A helical minibinder against a DUF4142 protein, in questions and answers

A phenylalanine stands out from one of the target's helices, with binder side chains gathered around it. The target is a DUF4142 domain-containing protein from Sphingobacteriaceae, perhaps just one domain of it, and the site mixes oily patches with charged residues. The binder has 80 residues and meets it with two helices.

Target sequence: MVKEFRKTIYMMLKTLLFSSALLCGAFAQAQTDTTGKSPVRTLSYQEYNAYLKGQASTDMAMVAEMNHYPMPDKVLKLSNQLNLSPVQIKKITDINTQMQRRRVQIGGSVIANEKMLDSLFRTRKMSDGNLIFYTNRHGLYQGELKNAILQACLATEKLLSQQQIAKFEALQKK

Starting binder: MSEDDEEDDEEINRLQIEWMEVLLKRIEQNLDRFAELLEELKAKGPNEKETIRKLRQVVRWIERDAEDFAYVFGEYLKNQ

Predicted structure:
């Protein structure tokens, strides 16, 4: 049922893109990896790869970490030192996996949005409507990144004892 | 009037298609997540309320991405 519904929606969207004959050759212009150069003029190579790999905006966790809500990936790196139980490891791993899936997903949108903004300004084809749309999406994607990170921190804290959190923070001070 | 103008329109059209492809990939991934959460709901575990909350969230993400697809596609059609 769900797979058949998903295939129908997916095929509808692909048919719209394909039937317009826009797929021919247009996607061959991306220069990735060969020079270490960012394919997006408004992003450094490091920023581009961070968005692509779901590693961008690590500073967004600061408000949670300062208030004793640890990042799941950092907790997992110290699982032995914190004496995490198998249940804690499994649940925190799932939190981290879902956070990373979401950050990669949003990062792709950040990249596409930056490309569109740059192209519309560079070609002098920017309009008030497009400017409003793409700048609103810029803010939305930054909010989505922050929410994905902070929700993961919130969920992780619920799974840890106060003793484990205190130990985690003592280990981070080094 | 200008070949530069045609090249600029082709660039914008390519990027609009790239945008729509990013949204398609997001929708596909979120449909996969929806299917996972629906299986959790059918199992009726102790976290049913949390699973329902997550299902509503994923549906909202799919809905917004479809709306954004429609916007960009509409802008693409204006240049045809």
């Amino acid at each position: 049922m769900v797979k058949e519904f998903r295939k129908t929606i997916y095929m509808m969207l692909k048919t719209l893109l394909f039937s317009s004959a826009l797929l021919c050759g247009a996607f061959a212009q991306a220069q990735t990896d060969t020079t270490g150069k960012s394919p997006v003029r408004t992003l450094s190579y490091q920023e581009y790869n961070a968005y692509l790999k779901g590693q961008a905006s690590t500073d967004m966790a600061m408000v949670a970490e300062m208030n004793h809500y640890p990042m799941p990936d950092k907790v997992l790196k110290l699982s032995n030192q914190l004496n995490l139980s198998p249940v804690q490891i499994k649940k925190i791993t799932d939190i981290n996996t879902q956070m990373q899936r979401r950050r990669v997903q949003i990062g792709g949108s950040v990249i596409a949005n930056e490309k569109m903004l740059d192209s519309l300004f560079r070609t002098r084809k920017m309009s008030d409507g497009n400017l409003i749309f793409y700048t609103n999406r810029h803010g939305l994607y930054q909010g989505e990144l922050k929410n994905a990170i902070l929700q993961a921190c919130l969920a992780t804290e619920k799974l840890l004892s106060q003793q484990q959190i205190a130990k985690f923070e003592a280990l981070q001070k080094k | 009037m200008s070949e530069d103008d045609e090249e600029d329109d082709e660039e914008i059209n390519r990027l609009q298609i790239e945008w729509m492809e990013v949204l398609l990939k997001r929708i596909e991934q979120n449909l996969d997540r929806f299917a996972e959460l629906l299986e959790e709901l059918k199992a009726k575990g102790p976290n049913e309320k949390e699973t329902i909350r997550k299902l509503r969230q994923v549906v909202r993400w799919i809905e917004r991405d479809a709306e954004d697809f429609a916007y960009v596609f509409g802008e693409y059609l204006k240049n045809q």

All the structures and outcomes here are computed predictions, plausible but never checked by measurement. Each step mutates the parent sequence, meaning the best binder so far, and is judged against it.

Q: Trp61, on the binder's second helix, rests against the target's Arg102. True or false: the Trp61Phe variant would outperform the parent sequence.

A: False, the two are predicted to tie, so Trp61 stays. The smaller ring finds no lasting partner, which suggests that this contact contributes little.

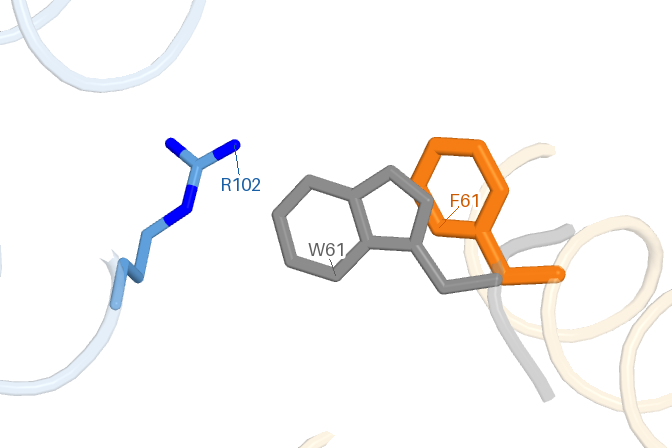
Trp61Phe beside the target's Arg102, with the old side chain gray, the new one orange and target residues blue. Dashes in these pictures mark polar contacts in a single prediction; some don't hold up in repeat predictions, and the text doesn't count them.

Q: Gln57, on the same helix, only grazes the target's Asn147. True or false: Gln57Phe makes a weaker binder.

A: True, predicted binding weakens. The phenyl ring gains no stable hold on the target, and with so little contact to lose, the interface offers no clear explanation.

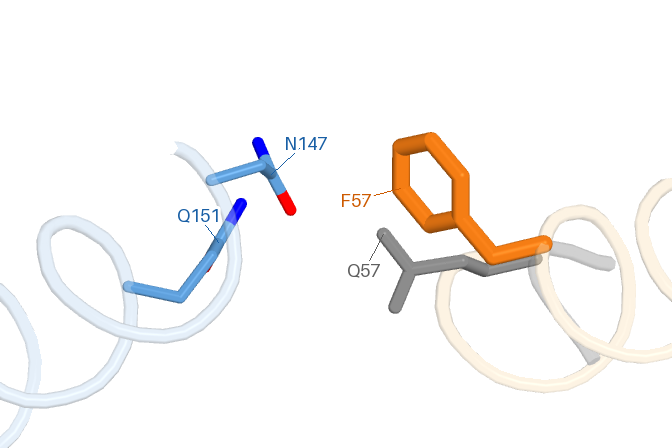
Gln57Phe with the target's Asn147 and Gln151.

Q: The binder's Arg64 forms a salt bridge with the target's Glu144 and leans on Leu140, close to the similarly charged Arg102. Gain, loss or no change from Arg64Met?

A: A predicted loss. Methionine keeps the Leu140 contact but has no charge, and the binder's Met20 also leaves the target's Leu17. The salt bridge may be worth more than relief from repulsion.

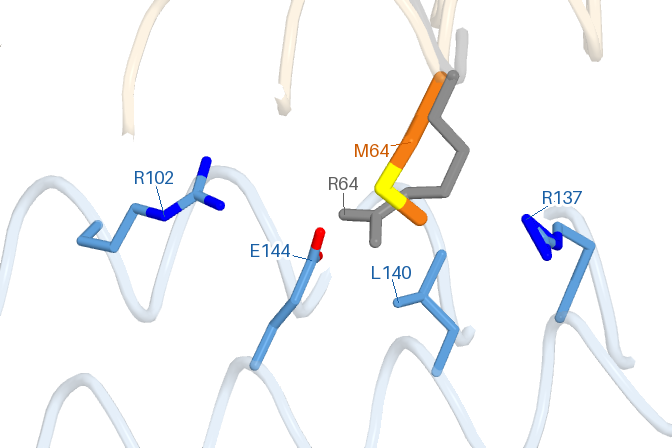
Arg64Met among the target's Arg102, Arg137, Leu140 and Glu144.

Q: This step pairs Arg64Glu with Tyr71Ala, whose tyrosine hydrogen-bonds to the target's Asn130 and lies against Phe133. Does binding go down?

A: No, it stays level in the prediction, and neither mutation is kept. The binder shifts, and Glu64 bridges to Arg102 while sitting near the negative Glu144. Ala71 retains only the Phe133 contact. Position 64 may be able to use either charge, though the second mutation and the movement blur that reading.

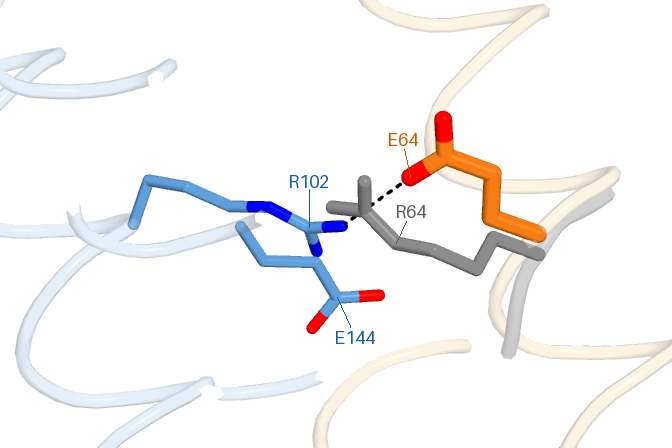
Arg64Glu with the target's Arg102 and Glu144, the old binder laid onto the new pose.

Q: On the binder's first helix, Glu11 hydrogen-bonds to the target's Ser119 and pairs with Arg122. Does Glu11Pro weaken binding?

A: Yes, it is predicted to. Pro11 loses both partners, and the binder's Asp9 switches from the target's Lys125 to Arg122. Proline lacks the backbone hydrogen that a helix uses, so local distortion is a likely cause.

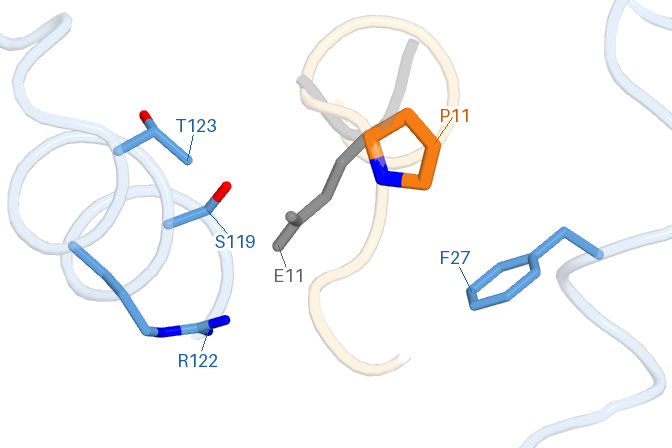
Glu11Pro near the target's Phe27, Ser119, Arg122 and Thr123.

Q: Further along that helix, Asn30 hydrogen-bonds to the target's Gln105. True or false: the Asn30Ser variant would outperform its parent.

A: False, it is expected to underperform. The shorter serine loses that bond, and the binder moves, taking its Met20 and Leu24 off the target's Tyr10, Leu13 and Leu17. Losing this oily patch may matter more than losing the bond.

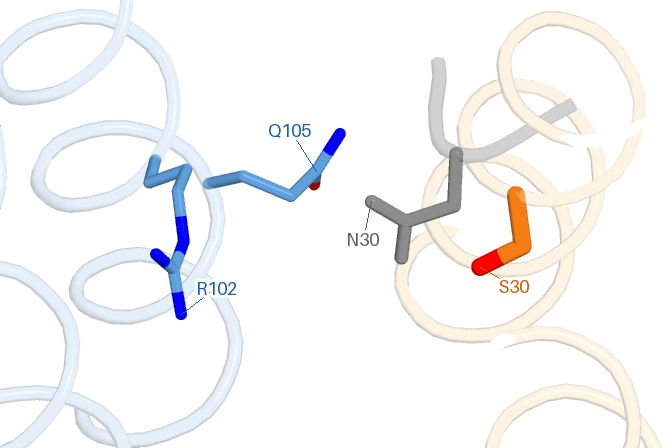
Asn30Ser with the target's Arg102 and Gln105.

Q: The binder's Asp32 makes a salt bridge with the target's Arg6, while its Gln57 brushes Asn147. True or false: Asp32Gln with Gln57Asn makes a weaker binder.

A: True, modelled binding is weaker. Neither new amide holds on to the target, and the binder's Met20 and Leu24 again lose their packing. The missing charge pair is a plausible cause, but the two mutations cannot be separated.

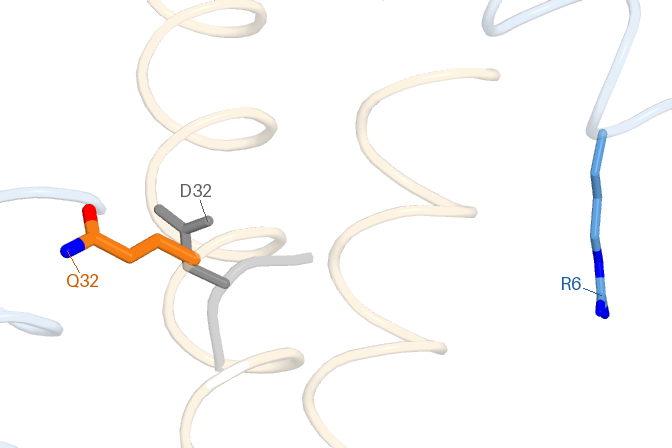
Asp32Gln opposite the target's Arg6.

Q: On the binder's first helix, Glu21 skims the target's Leu17. Its Arg26 touches Gln105, hydrogen-bonds to Ser109 and bridges to Glu144, with the positive Arg102 nearby. Gain, loss or no change from Glu21Asp with Arg26Glu?

A: A loss, by prediction. Asp21 has no steady partner, while Glu26 keeps Gln105 and Ser109 but forms no salt bridge. An acid may be unwelcome in this spot, or aspartate, a poorer helix former, may be responsible.

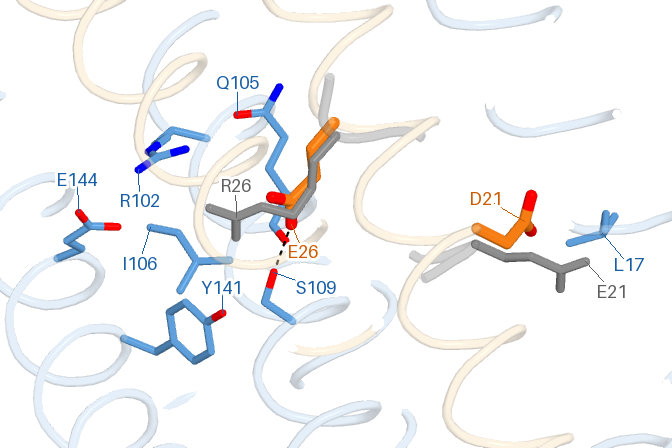
Arg26Glu and Glu21Asp with target residues including Leu17, Gln105, Ser109 and Glu144.

Q: The binder's Leu31 lies against the target's Arg6. After Leu31Val, does binding go down?

A: No, predicted binding holds level, and leucine stays. Valine still reaches Arg6, so a smaller hydrophobic side chain apparently suffices.

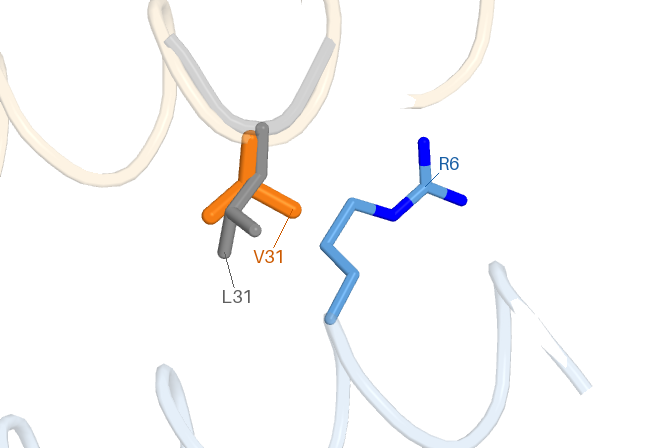
Leu31Val beside the target's Arg6.

Q: The binder's Leu24 nestles against the target's Tyr10 and Leu13, and its Asn30 bonds to Gln105. Does Leu24Tyr with Asn30Leu weaken binding?

A: Yes, the predicted drop is large. The binder cannot be placed reliably, so there are no new contacts to read. Tyrosine may crowd the oily patch, and leucine cannot replace asparagine's hydrogen bond, but either or both could be to blame.

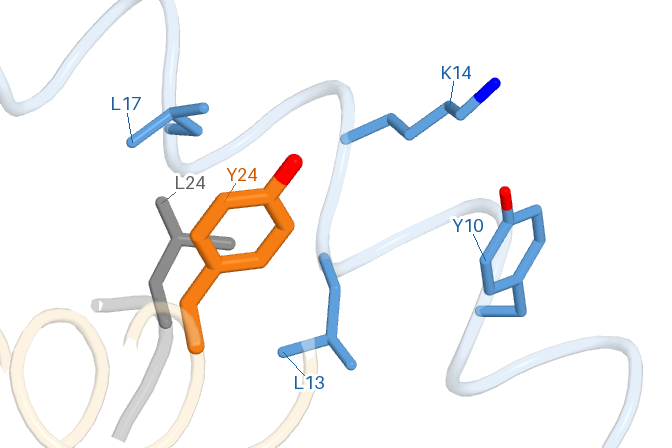
Leu24Tyr with the target's Tyr10, Leu13, Lys14 and Leu17.

Q: On the binder's first helix, Glu18 pairs with the target's Lys115, and Ile27 lightly touches Leu13. True or false: Glu18Met with Ile27Arg would outperform the parent sequence.

A: False, it is predicted to fall short. Met18 trades the salt bridge for packing against Ala112 and Lys115. Arg27 finds no partner, and the binder's Met20 and Leu24 lose theirs. A charge beside the oily patch could be disruptive, as could the lost bridge.

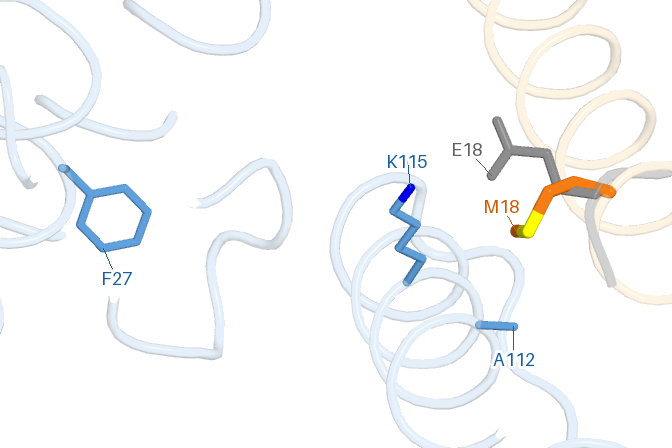
Glu18Met with the target's Phe27, Ala112 and Lys115.

Q: Now Glu18Met comes with Gln29Met, replacing a binder glutamine that hydrogen-bonds to the target's Gln105. True or false: this makes a weaker binder.

A: True, and much weaker in the prediction. The methionines touch Lys115 and Gln105 without the former polar bonds, and the binder's Leu24 leaves Tyr10 and Leu13. Plain packing seems a poor substitute here, though neither mutation is tested alone.

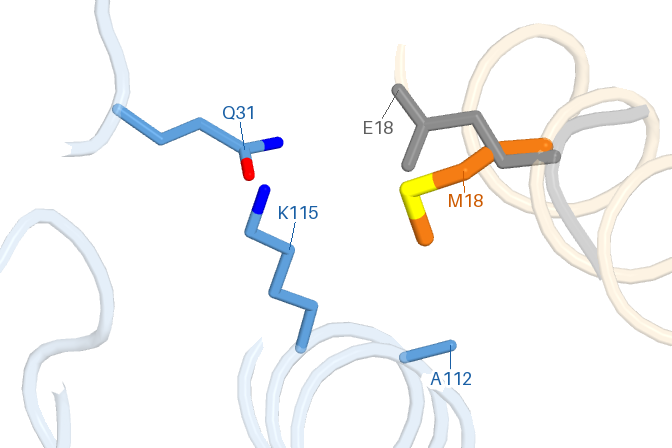
Glu18Met with the target's Gln31, Ala112 and Lys115, the old binder laid onto the new pose.

Q: Recall that the binder's Glu11 holds the target's Ser119 and Arg122, and its Glu21 skims Leu17. Gain, loss or no change from Glu11Tyr with Glu21Val?

A: A large predicted loss. Tyr11 merely rests on Ser119, and Val21 has no lasting contact. Along the helix some contacts appear, while those of the binder's Met20 with Leu17, Leu24 with Tyr10 and Leu31 with Arg6 vanish. The pair may unsettle how the helix sits.

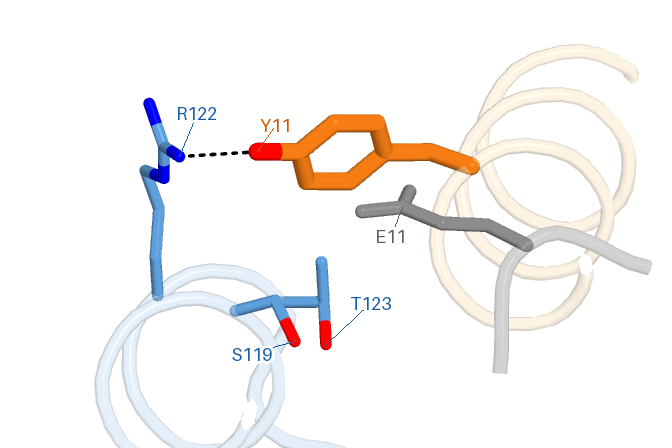
Glu11Tyr near the target's Ser119, Arg122 and Thr123.

Q: Return to the binder's Arg26, which meets the target's Gln105, Ser109 and Glu144 close to Arg102. After Arg26Trp, does binding go down?

A: No, the prediction stays level, so the parent is unchanged. Tryptophan lies against Val104 and Gln105 and hydrogen-bonds to Ser109 and the Gln105 backbone. New packing and less repulsion may offset the lost salt bridge.

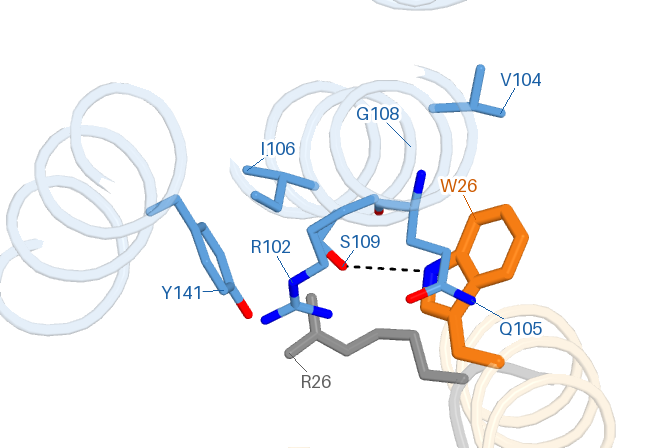
Arg26Trp among target residues including Arg102, Val104, Gln105 and Ser109.

Q: Trp19, on the binder's first helix, sits against the target's Ala112, Phe133 and Tyr134. Does Trp19Phe weaken binding?

A: No, it strengthens predicted binding, and this variant becomes the parent sequence. Phe19 keeps Ala112 and Tyr134 and exchanges Phe133 for Asn113. The smaller ring probably fits this hollow better, since the gain comes even as the binder's Asn30 and Glu75 lose their hydrogen bonds to the target.

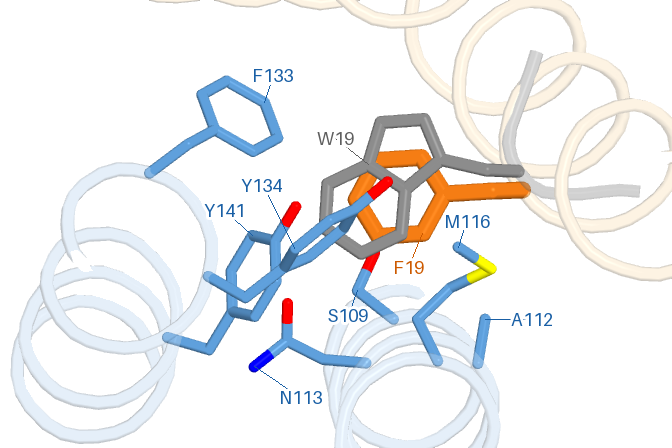
Trp19Phe among target residues including Ala112, Asn113, Phe133 and Tyr134.

Q: In the new parent, the binder's Glu11 still engages the target's Ser119 and Arg122. True or false: the Glu11Leu variant would outperform it.

A: False, a tie is predicted, and glutamate stays. Leu11 rests on Ser119, and the binder's Ile12 picks up Thr123. The salt bridge thus looks dispensable, and leucine's comfort in a helix may explain why it fares better than proline.

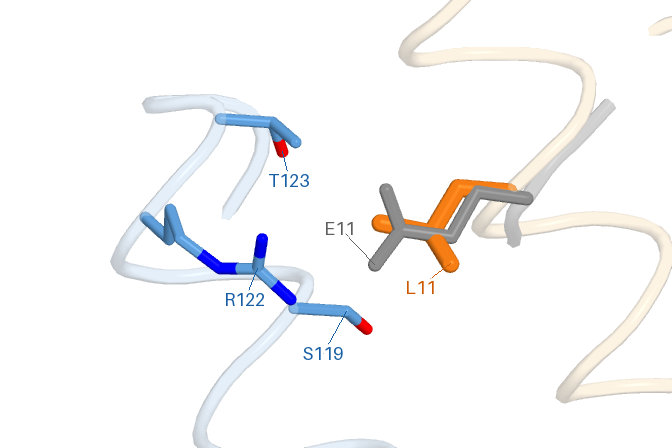
Glu11Leu near the target's Ser119, Arg122 and Thr123.

Q: The binder's Phe19 touches the target's Ala112, Asn113 and Tyr134, and its Arg26 still meets Gln105, Ser109 and Glu144. True or false: Phe19Tyr with Arg26Ala makes a weaker binder.

A: False, predicted binding grows stronger, and both mutations are kept. Tyr19 retains the ring's contacts, adds Met116, and hydrogen-bonds to Asn113 and Tyr141. Ala26 touches only Gln105, giving up its polar bonds along with the repulsion from Arg102. The binder's Val22 now reaches Gly108, and its Asn30 and Asp68 bond to Gln105 and Tyr141. A well-partnered hydroxyl and a less crowded helix face could both help, but neither mutation earns the credit alone.

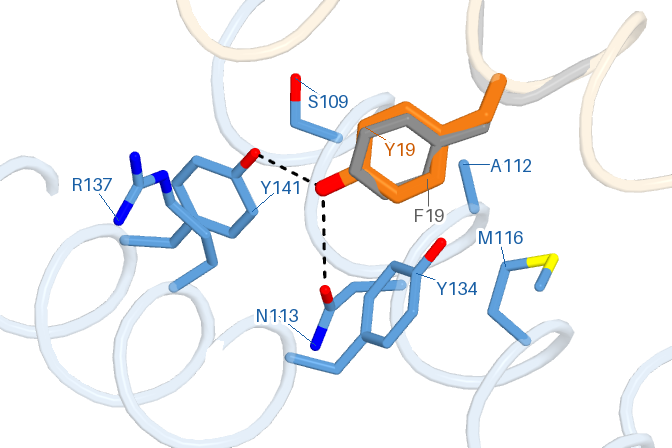
Phe19Tyr among target residues including Asn113, Met116, Tyr134 and Tyr141.

This variant is the best overall. It differs from the start by Trp19Tyr and Arg26Ala and is predicted to bind far better, with a confidently modelled interface.

Final binder: MSEDDEEDDEEINRLQIEYMEVLLKAIEQNLDRFAELLEELKAKGPNEKETIRKLRQVVRWIERDAEDFAYVFGEYLKNQ

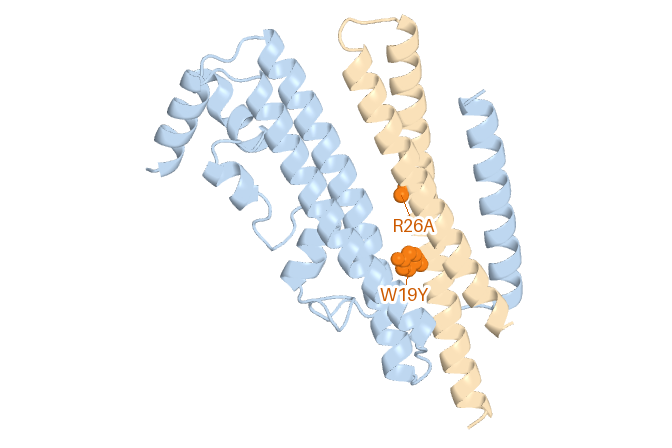
The final complex, with the target pale blue, the binder pale orange and the side chains that differ from the start as orange spheres.

What does this target want from a binder? The predictions favor a single aromatic ring at binder position 19, against the target's Ala112 and Tyr134. The best design uses tyrosine, which also bonds to Asn113 and Tyr141, together with alanine at binder position 26, where a positive charge appears unnecessary.

They also favor keeping the binder's hydrophobic Met20 and Leu24 on the target's Tyr10, Leu13 and Leu17, contacts that many weaker variants lose. Around these, they favor asparagine at binder position 30, facing the target's Gln105, and a charge at position 64, between its Arg102 and Glu144. Paired mutations suggest, less firmly, keeping the binder's Glu18, Gln29 and Asp32 opposite the target's Lys115, Gln105 and Arg6.

Binder positions 11, 31 and 61 tolerate leucine, valine and phenylalanine respectively, with no predicted gain. The predictions argue against proline at 11, phenylalanine at 57 and, more tentatively, a bulky ring at 24 or a charge at 27, beside the target's oily patch.